Editing a nanobody against an invasion associated locus B family protein

A glutamate sits in a loop of this target, its negative charge next door to an arginine's positive one. Beside that loop run strands bearing charged residues, small polar ones and two methionines. The target is an invasion associated locus B family protein from Alphaproteobacteria, possibly a single domain of it, and the binder is a nanobody. Nothing here is measured: every structure and every effect on binding is computed.

Target sequence: MNGRAIFVSLFLLCGAAQAYSATKDDSVLIGPWKIEASFTKEQKFDRCMMSRMVDNGVEASFARDSAGTSLTMTSERWKLDSGKAYPVAFVAGKTSWKTDVTATADTVRVALTDERFNKALRNANRLEVRGAGSTITIPLDKSAAALERLDRCYQNNRNAGETNPFEAPKP

Starting nanobody: QVQLQESGGGLVQAGGSLRLSCKASGIDFFFYSMTWYRQAPGKERELVALIDGNSSTKTVDSVKGRFTISRDNVQNTVYLEMNNLKPEDTAVYYCNARRKLLGLDYWGQGTQVTVSS

Computed backbone of the complex, before any changes:
């Protein structure tokens, strides 16, 4: 009863897509990180996101879905070659991971498939994204707590509405 | 319910000044880029000025030095201070809120600015 009180009132507006933004349980701030769930127009769970604004109008977001965790960075100020893969080095503490990010017009995306790098995100003070011409810095203050909340967001949402008649209902 | 509410438009003599405001509700304002657009009769809507959540700005050359965009993240309001107004600045001015990460894009209803000779 009382712990569920943080699930406030997504008894929501008639027909409003707002009913399908993150539930209040799933839209929280942990330091600079906003953790929220997103849903399709059909009200199906899509992903959980852990997002912050950084310098130069860049929004950085770690997203978790059934395919895993990815990083997206976007800015109104960017004009990128859509479809192009840009080589980058990700540096967090002592860990460096070289890979490509895939661009749209103003957004880059990468799947976070390197386990050593993924562990470093919890412990480092900042993430540097080193491109050919510049470096984007993403501060990682409170990233460990935010990543734990991101995982909880995903676990709470991934099976909503699913049933298994041959097992006891999950509490 | 997302709502963008413009105000501050009106009739002004050339050389005068106006300050437009756009109050946002129903969004997490800090995460949205706020943009002023304008549309004169018979013309396409054009970007005038943009300010992101970290208060970095972009202003088109035709109004650079005369128009200043700013935001108040406590009051969830974006402003356009327009100085040394010219008749060619006459247009309906629209407030836009955009969060590209989520593909979200909201528009106000616009406010008329008329600059007379």
């Amino acid at each position: 009863m009382n712990g569920r009180a943080i699930f406030v009132s997504l008894f929501l507006l008639c027909g409003a897509a707002q009913a399908y933004s993150a539930t209040k349980d799933d839209s929280v701030l942990i330091g600079p990180w906003k953790i929220e769930a997103s849903f399709t127009k059909e009200q199906k769970f899509d992903r959980c996101m852990m997002s912050r604004m950084v310098d130069n109008g860049v929004e950085a977001s770690f997203a978790r879905d059934s395919a895993g965790t990815s990083l997206t960075m976007t800015s109104e100020r960017w004009k990128l070659d859509s479809g192009k893969a840009y080589p980058v080095a990700f540096v967090a503490g002592k860990t460096s991971w070289k890979t490509d990010v895939t661009a749209t017009a103003d957004t880059v995306r990468v799947a976070l498939t390197d386990e050593r790098f993924n562990k470093a995100l919890r412990n480092a003070n900042r993430l540097e994204v080193r491109g050919a011409g510049s470096t984007i810095t993403i501060p990682l203050d409170k990233s460990a707590a935010a990543l734990e909340r991101l995982d909880r967001c995903y676990q709470n949402n991934r099976n909503a509405g699913e049933t298994n008649p041959f097992e006891a209902p999950k509490p | 319910q997302v709502q963008l509410q413009e105000s501050g438009g009106g009739l002004v003599q050339a050389g005068g000044s106006l300050r437009l405001s756009c109050k946002a509700s129903g969004i997490d304002f800090f995460f949205y880029s706020m943009t002023w657009y304008r549309q004169a009769p018979g013309k396409e809507r054009e970007l005038v000025a943009l300010i992101d959540g970290n208060s970095s700005t972009k202003t088109v050359d035709s109004v650079k030095g005369r128009f200043t965009i700013s935001r108040d993240n406590v009051q969830n309001t974006v402003y356009l201070e327009m100085n040394n107004l010219k008749p060619e600045d006459t247009a309906v001015y629209y407030c836009n809120a955009r969060r590209k990460l989520l593909g979200l894009d909201y528009w106000g209803q616009g406010t008329q600015v008329t600059v007379s000779s």

Numbering runs sequentially along each chain, with no antibody scheme. At the start, the nanobody's CDR1 loop lies against target Lys34 and Met53, and its CDR2 near target Gly57 and the loop pair, Glu76 and Arg77. CDR3 reaches the target's acidic Glu36, Glu59, Glu76 and Asp106. All edits are to the nanobody, and each variant is compared with the parent, the best design so far.

Changing Phe31 to Val and Lys58 to Arg makes predicted binding much weaker. In CDR1, the Phe31 ring covers target Lys34, Ser51, Arg52, Met53 and Glu59, whereas valine only grazes part of that patch. The pose shifts, and binder Phe30 leaves target Met53. Arg58, in CDR2, finds no steady partner. The lost ring is the likelier cause.

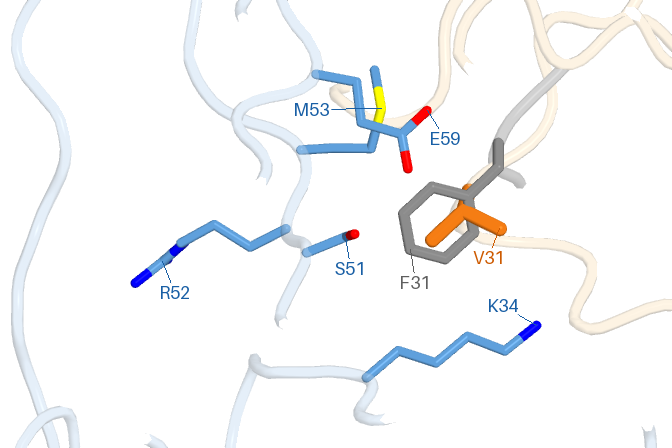
Phe31 to Val beside target Lys34, Met53 and Glu59, with the old side chain in gray, the new one in orange and target residues in blue. In every panel, a dashed line is a polar contact in that particular model; the text goes by what most predictions agree on, which may be fewer bonds.

What Gly26 to Phe, Phe30 to Gln and Phe31 to Ala do to modelled binding is weaken it. Position 26 makes no steady contact either way. Gln30 gives up target Met53, and Ala31 just brushes target Lys34. Losing both rings probably leaves this nonpolar surface poorly covered.

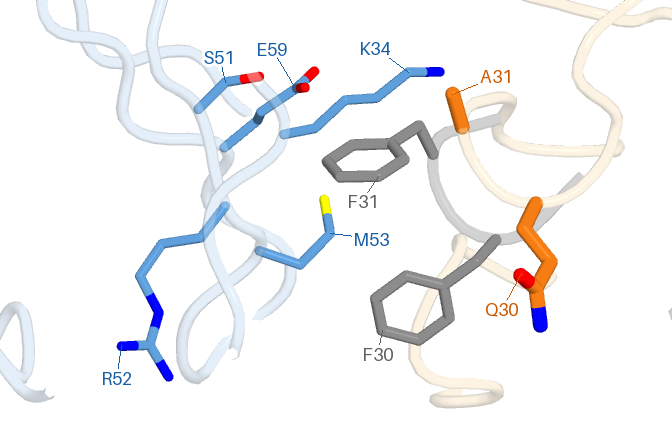
Phe31 to Ala and Phe30 to Gln near target Lys34 and Met53.

For the Phe30 to Tyr and Ser56 to Tyr variant, the predicted strength of binding grows. Tyr30 still rests on target Met53. In CDR2, Ser56 hardly reaches target Asn56 and Arg77, but Tyr56 lies against Arg77, and aromatic rings make good partners for arginine's flat, charged end. As the pose adjusts, binder Ser33 gains a hydrogen bond to target Glu76. This variant becomes the parent.

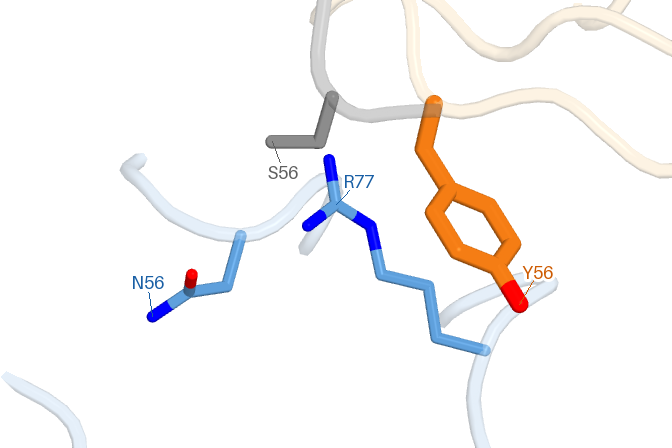
Ser56 to Tyr beside target Asn56 and Arg77.

Changing Asp28 to Thr and Leu102 to Arg makes computed binding stronger. Thr28 trades a salt bridge with target Lys34 for a hydrogen bond. In CDR3, Arg102 keeps leucine's contact with target Met49 and adds a salt bridge to Glu36. A long stem with a charged tip plausibly suits a methionine next to an acid. Both edits pass into the new parent.

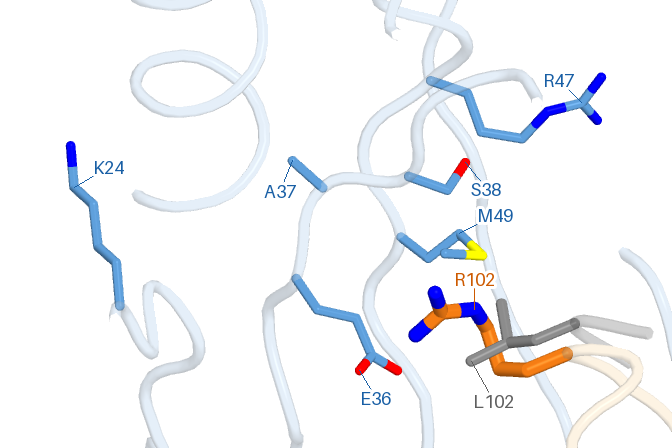
Leu102 to Arg beside target Glu36 and Met49.

What Phe31 to Leu, Leu50 to Tyr and Asp52 to Thr do to predicted binding is weaken it. Leu31 retains most of the ring's contacts but misses target Ser51. In CDR2, Tyr50 only skims target Glu76, which leucine presses against. Thr52 touches target Gly57, giving up aspartate's contact with Glu76 and salt bridge to Arg77. Any of these losses could contribute.

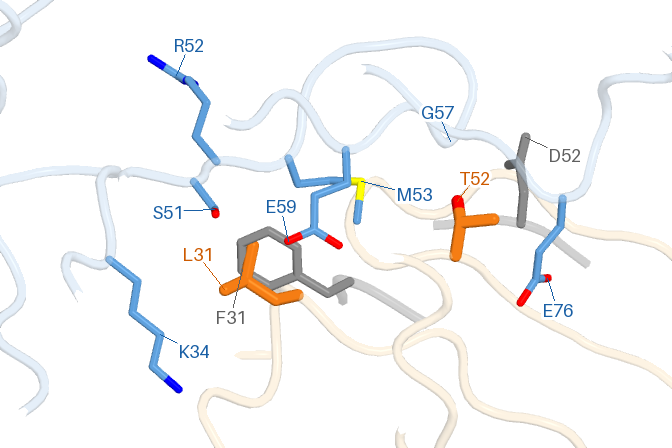
Phe31 to Leu and Asp52 to Thr near target Ser51, Gly57 and Glu76.

For the Thr28 to Asp, Asn54 to Leu and Leu101 to Ala variant, modelled binding shrinks sharply. Asp28 restores the salt bridge to target Lys34. In CDR2, Leu54 touches target Asp55 but cannot make asparagine's hydrogen bonds to the backbone of target Asn56 and Gly57. In CDR3, Leu101 spans target Glu59, Ser61, Thr72 and Thr74, while alanine reaches only Glu59 and Thr74. The regained bridge apparently cannot offset these losses.

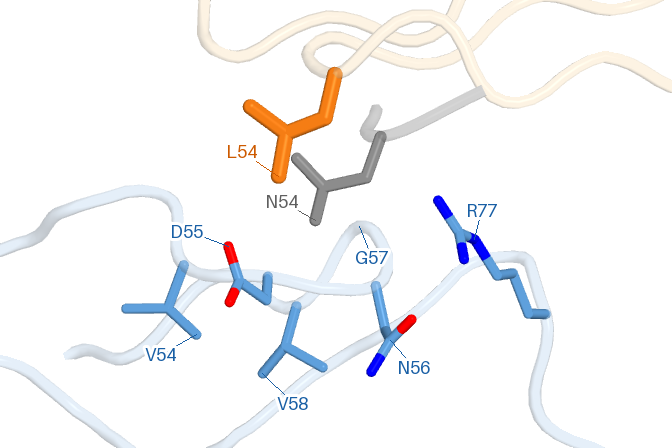
Asn54 to Leu beside target Asp55, Asn56 and Gly57.

Changing Leu50 to Pro and Arg102 to Tyr makes expected binding weaker. Pro50 loses target Glu76, and binder Ser33 and Asp52 also lose interactions with it. Tyr102 keeps target Met49 and adds Thr23, but offers Glu36 a hydrogen bond in place of a salt bridge. Either the looser hold on Glu76 or the missing charge could be responsible.

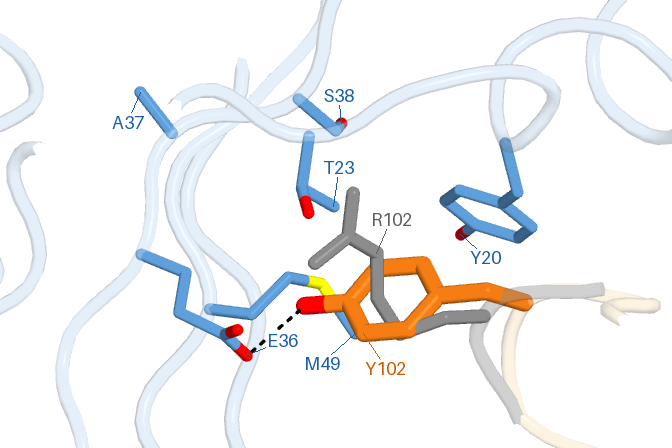
Arg102 to Tyr beside target Thr23, Glu36 and Met49.

What Tyr30 to Trp, Leu50 to Lys and Leu101 to Arg do to computed binding is weaken it greatly. Trp30 makes only glancing contact with target Met53. Lys50 forms a salt bridge with target Glu76, but binder Ser33 and Asp52 no longer nestle against that residue. Arg101 hydrogen bonds to target Thr72 and loses Ser61. The new polar links seem a poor exchange for close fit.

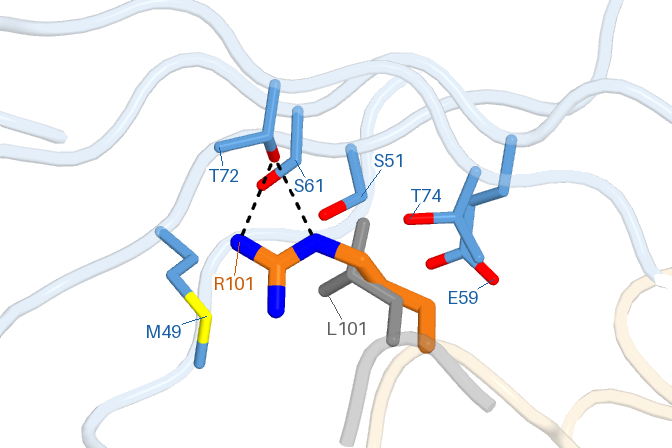
Leu101 to Arg among target Glu59, Ser61, Thr72 and Thr74.

For the Phe31 to Tyr and Arg99 to Gly variant, predicted binding falls steeply. Tyr31 covers most of the same patch and adds hydrogen bonds to the backbone of target Pro32 and Ser51, though it loses Glu59. Gly99, in CDR3, forfeits arginine's salt bridges to target Glu36 and Glu59. That is the likelier cost, but tyrosine is not tested alone.

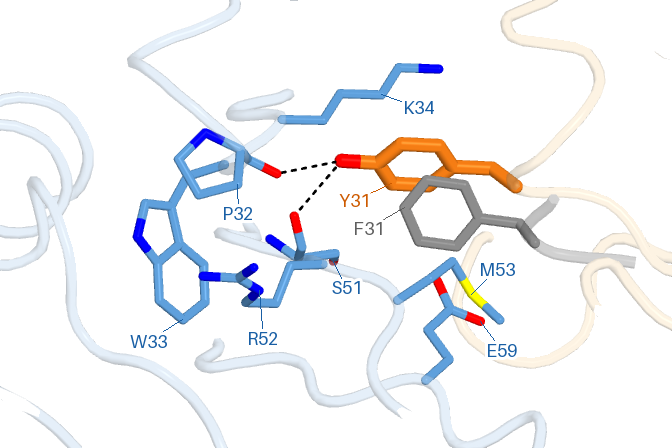
Phe31 to Tyr beside target Pro32, Lys34, Ser51 and Met53.

Changing Tyr30 to Val, Ser33 to Ala and Leu50 to Trp leaves modelled binding about the same. Val30 still meets target Met53, so a ring seems optional there. Ala33 loses serine's hydrogen bond to target Glu76, while Trp50 lies against Glu76 and supplies one, perhaps in compensation. The parent stays.

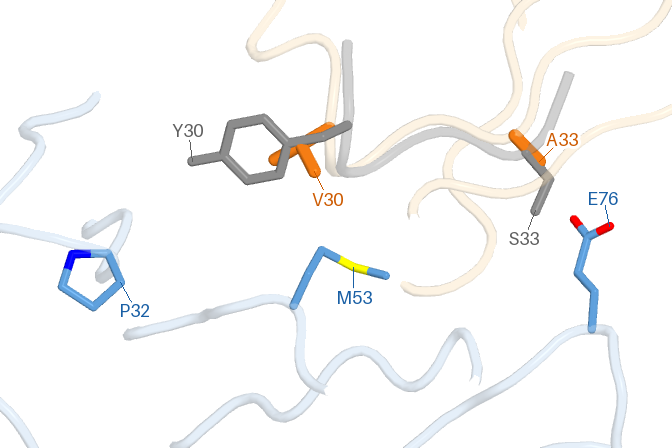
Tyr30 to Val and Ser33 to Ala near target Met53 and Glu76.

What Phe31 to Leu and Arg102 to Pro do to expected binding is weaken it severely. Leu31 again misses target Ser51. Pro102 keeps target Met49 but loses Glu36. The pose shifts, binder Lys100 parts from target Glu76, and binder Leu101 from target Glu59. Proline's restricted backbone may be distorting CDR3.

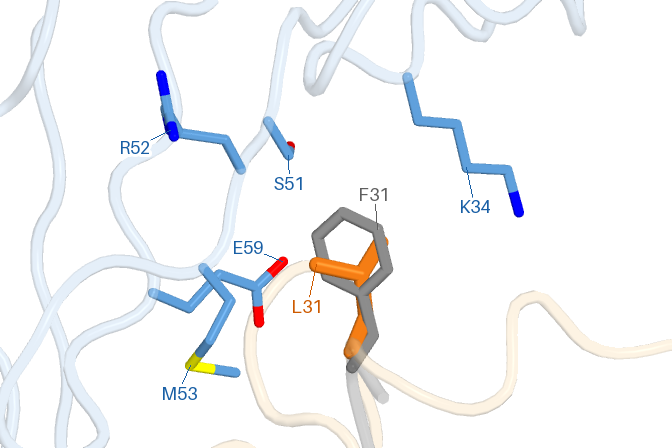
Phe31 to Leu beside target Lys34, Ser51, Met53 and Glu59.

For the Ser33 to Tyr and Asn54 to Asp variant, computed binding drops a long way. Tyr33 touches target Glu76 without serine's hydrogen bond. Asp54 exchanges its bonds to the target backbone for a salt bridge with Arg77. Binder Asp52 and Lys100 lose close contact with target Glu76, which suggests that the larger residue at 33 crowds them.

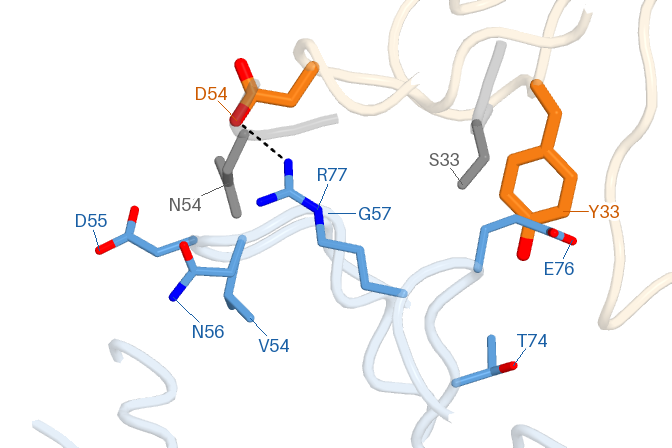
Asn54 to Asp and Ser33 to Tyr near target Asn56, Gly57, Glu76 and Arg77.

Changing Gly53 to Ser, Asn54 to Gly and Lys58 to Arg makes predicted binding stronger. Ser53 lightly touches target Met53 and Gly57. Gly54 gives up asparagine's hydrogen bonds, so these appear dispensable. Where Lys58 only grazes target Glu76, Arg58 forms a salt bridge with it and a hydrogen bond to its backbone, and binder Tyr56 now meets Glu76 too. Since Arg58 found no partner earlier, its reach probably depends on the surrounding residues and pose. All three edits enter the parent.

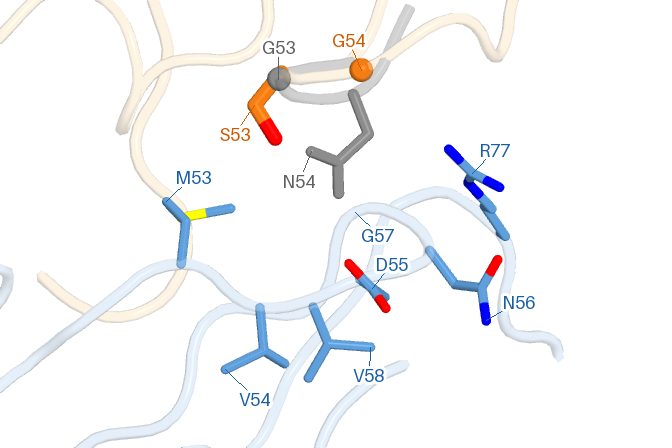
Asn54 to Gly and Gly53 to Ser near target Met53, Gly57 and Arg77.

What Thr28 to Arg and Ser33 to Arg do to modelled binding is weaken it greatly. Arg28 touches target Leu29 and Lys34, replacing a hydrogen bond with a positive residue beside a lysine. Arg33 forms a salt bridge with target Glu76, but binder Leu50 loses that residue and binder Leu101 loses target Ser61. Bulk at 33 may again be displacing neighbors.

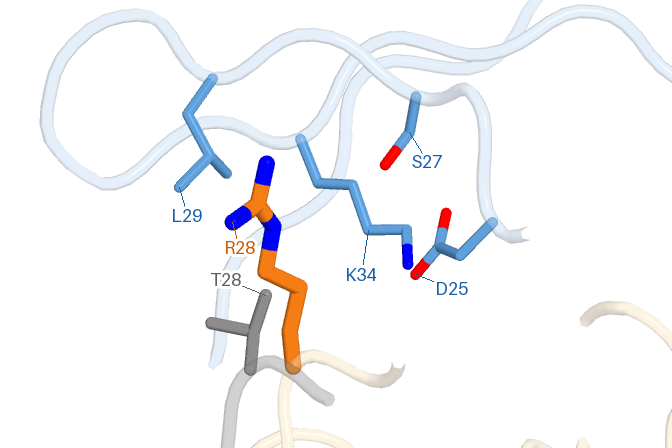
Thr28 to Arg beside target Leu29 and Lys34.

For the Leu50 to Glu, Asp52 to Asn and Leu101 to Thr variant, predicted binding shrinks drastically. Glu50 puts a negative charge near target Glu76, and binder Ser33, Tyr56 and Arg58 each lose a contact there, consistent with repulsion. Asn52 bonds to the backbone of target Asn56 but surrenders the salt bridge to Arg77. Thr101 hydrogen bonds to target Glu59 while losing Ser61 and Thr72.

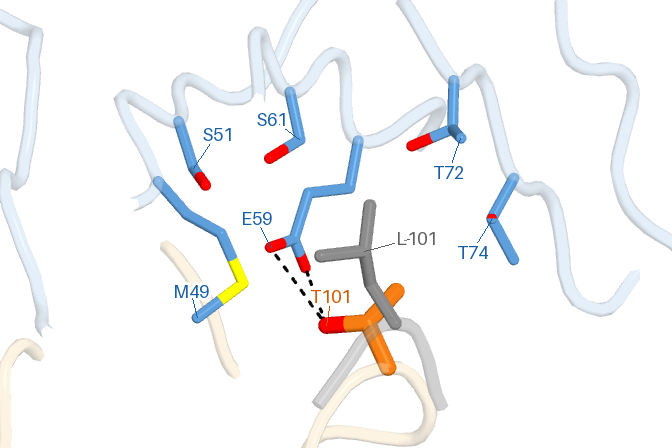
Leu101 to Thr among target Glu59, Ser61, Thr72 and Thr74.

The best design is therefore the parent carrying Thr28, Tyr30, Ser53, Gly54, Tyr56, Arg58 and Arg102. It is predicted to bind far better than the starting nanobody, and its modelled interface is confident.

Final nanobody: QVQLQESGGGLVQAGGSLRLSCKASGITFYFYSMTWYRQAPGKERELVALIDSGSYTRTVDSVKGRFTISRDNVQNTVYLEMNNLKPEDTAVYYCNARRKLRGLDYWGQGTQVTVSS

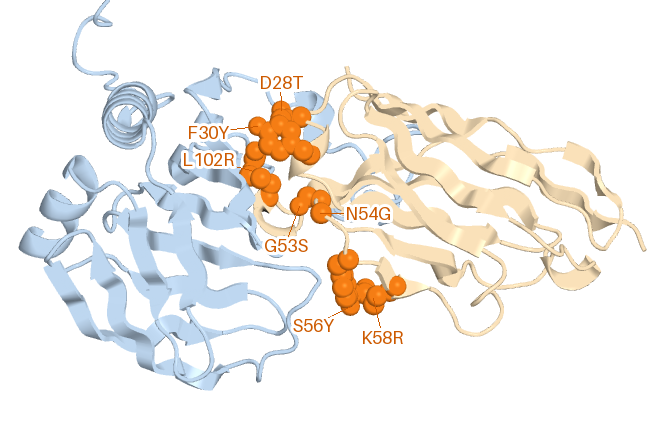
The final complex, with the target in pale blue, the binder in pale orange and side chains that differ from the start as orange spheres.

Because edits always come in groups, each position's preference is an inference. On the target's strands, the predictions favor binder Phe31 over the patch from Lys34 to Met53, and binder Leu101 across Glu59, Ser61, Thr72 and Thr74. Every variant replacing either fares worse. They also favor positive side chains at binder positions 99, 100 and 102, facing target Glu36, Glu59, Glu76 and Asp106. Binder position 30 can meet target Met53 with phenylalanine, tyrosine or valine, and Thr28 provides a hydrogen bond to target Lys34.

Around target Glu76 and Arg77, the predictions favor a close-fitting binder cluster: small Ser33, hydrophobic Leu50, acidic Asp52, aromatic Tyr56 and positive Arg58, with glycine at 54. Tryptophan at 50 is tolerated alongside alanine at 33. They disfavor bulk at 33, charge at 50, proline at 50 or 102, and a positive residue at 28. Above all, they favor keeping the existing fit, since a new salt bridge repeatedly fails to make up for contacts lost elsewhere.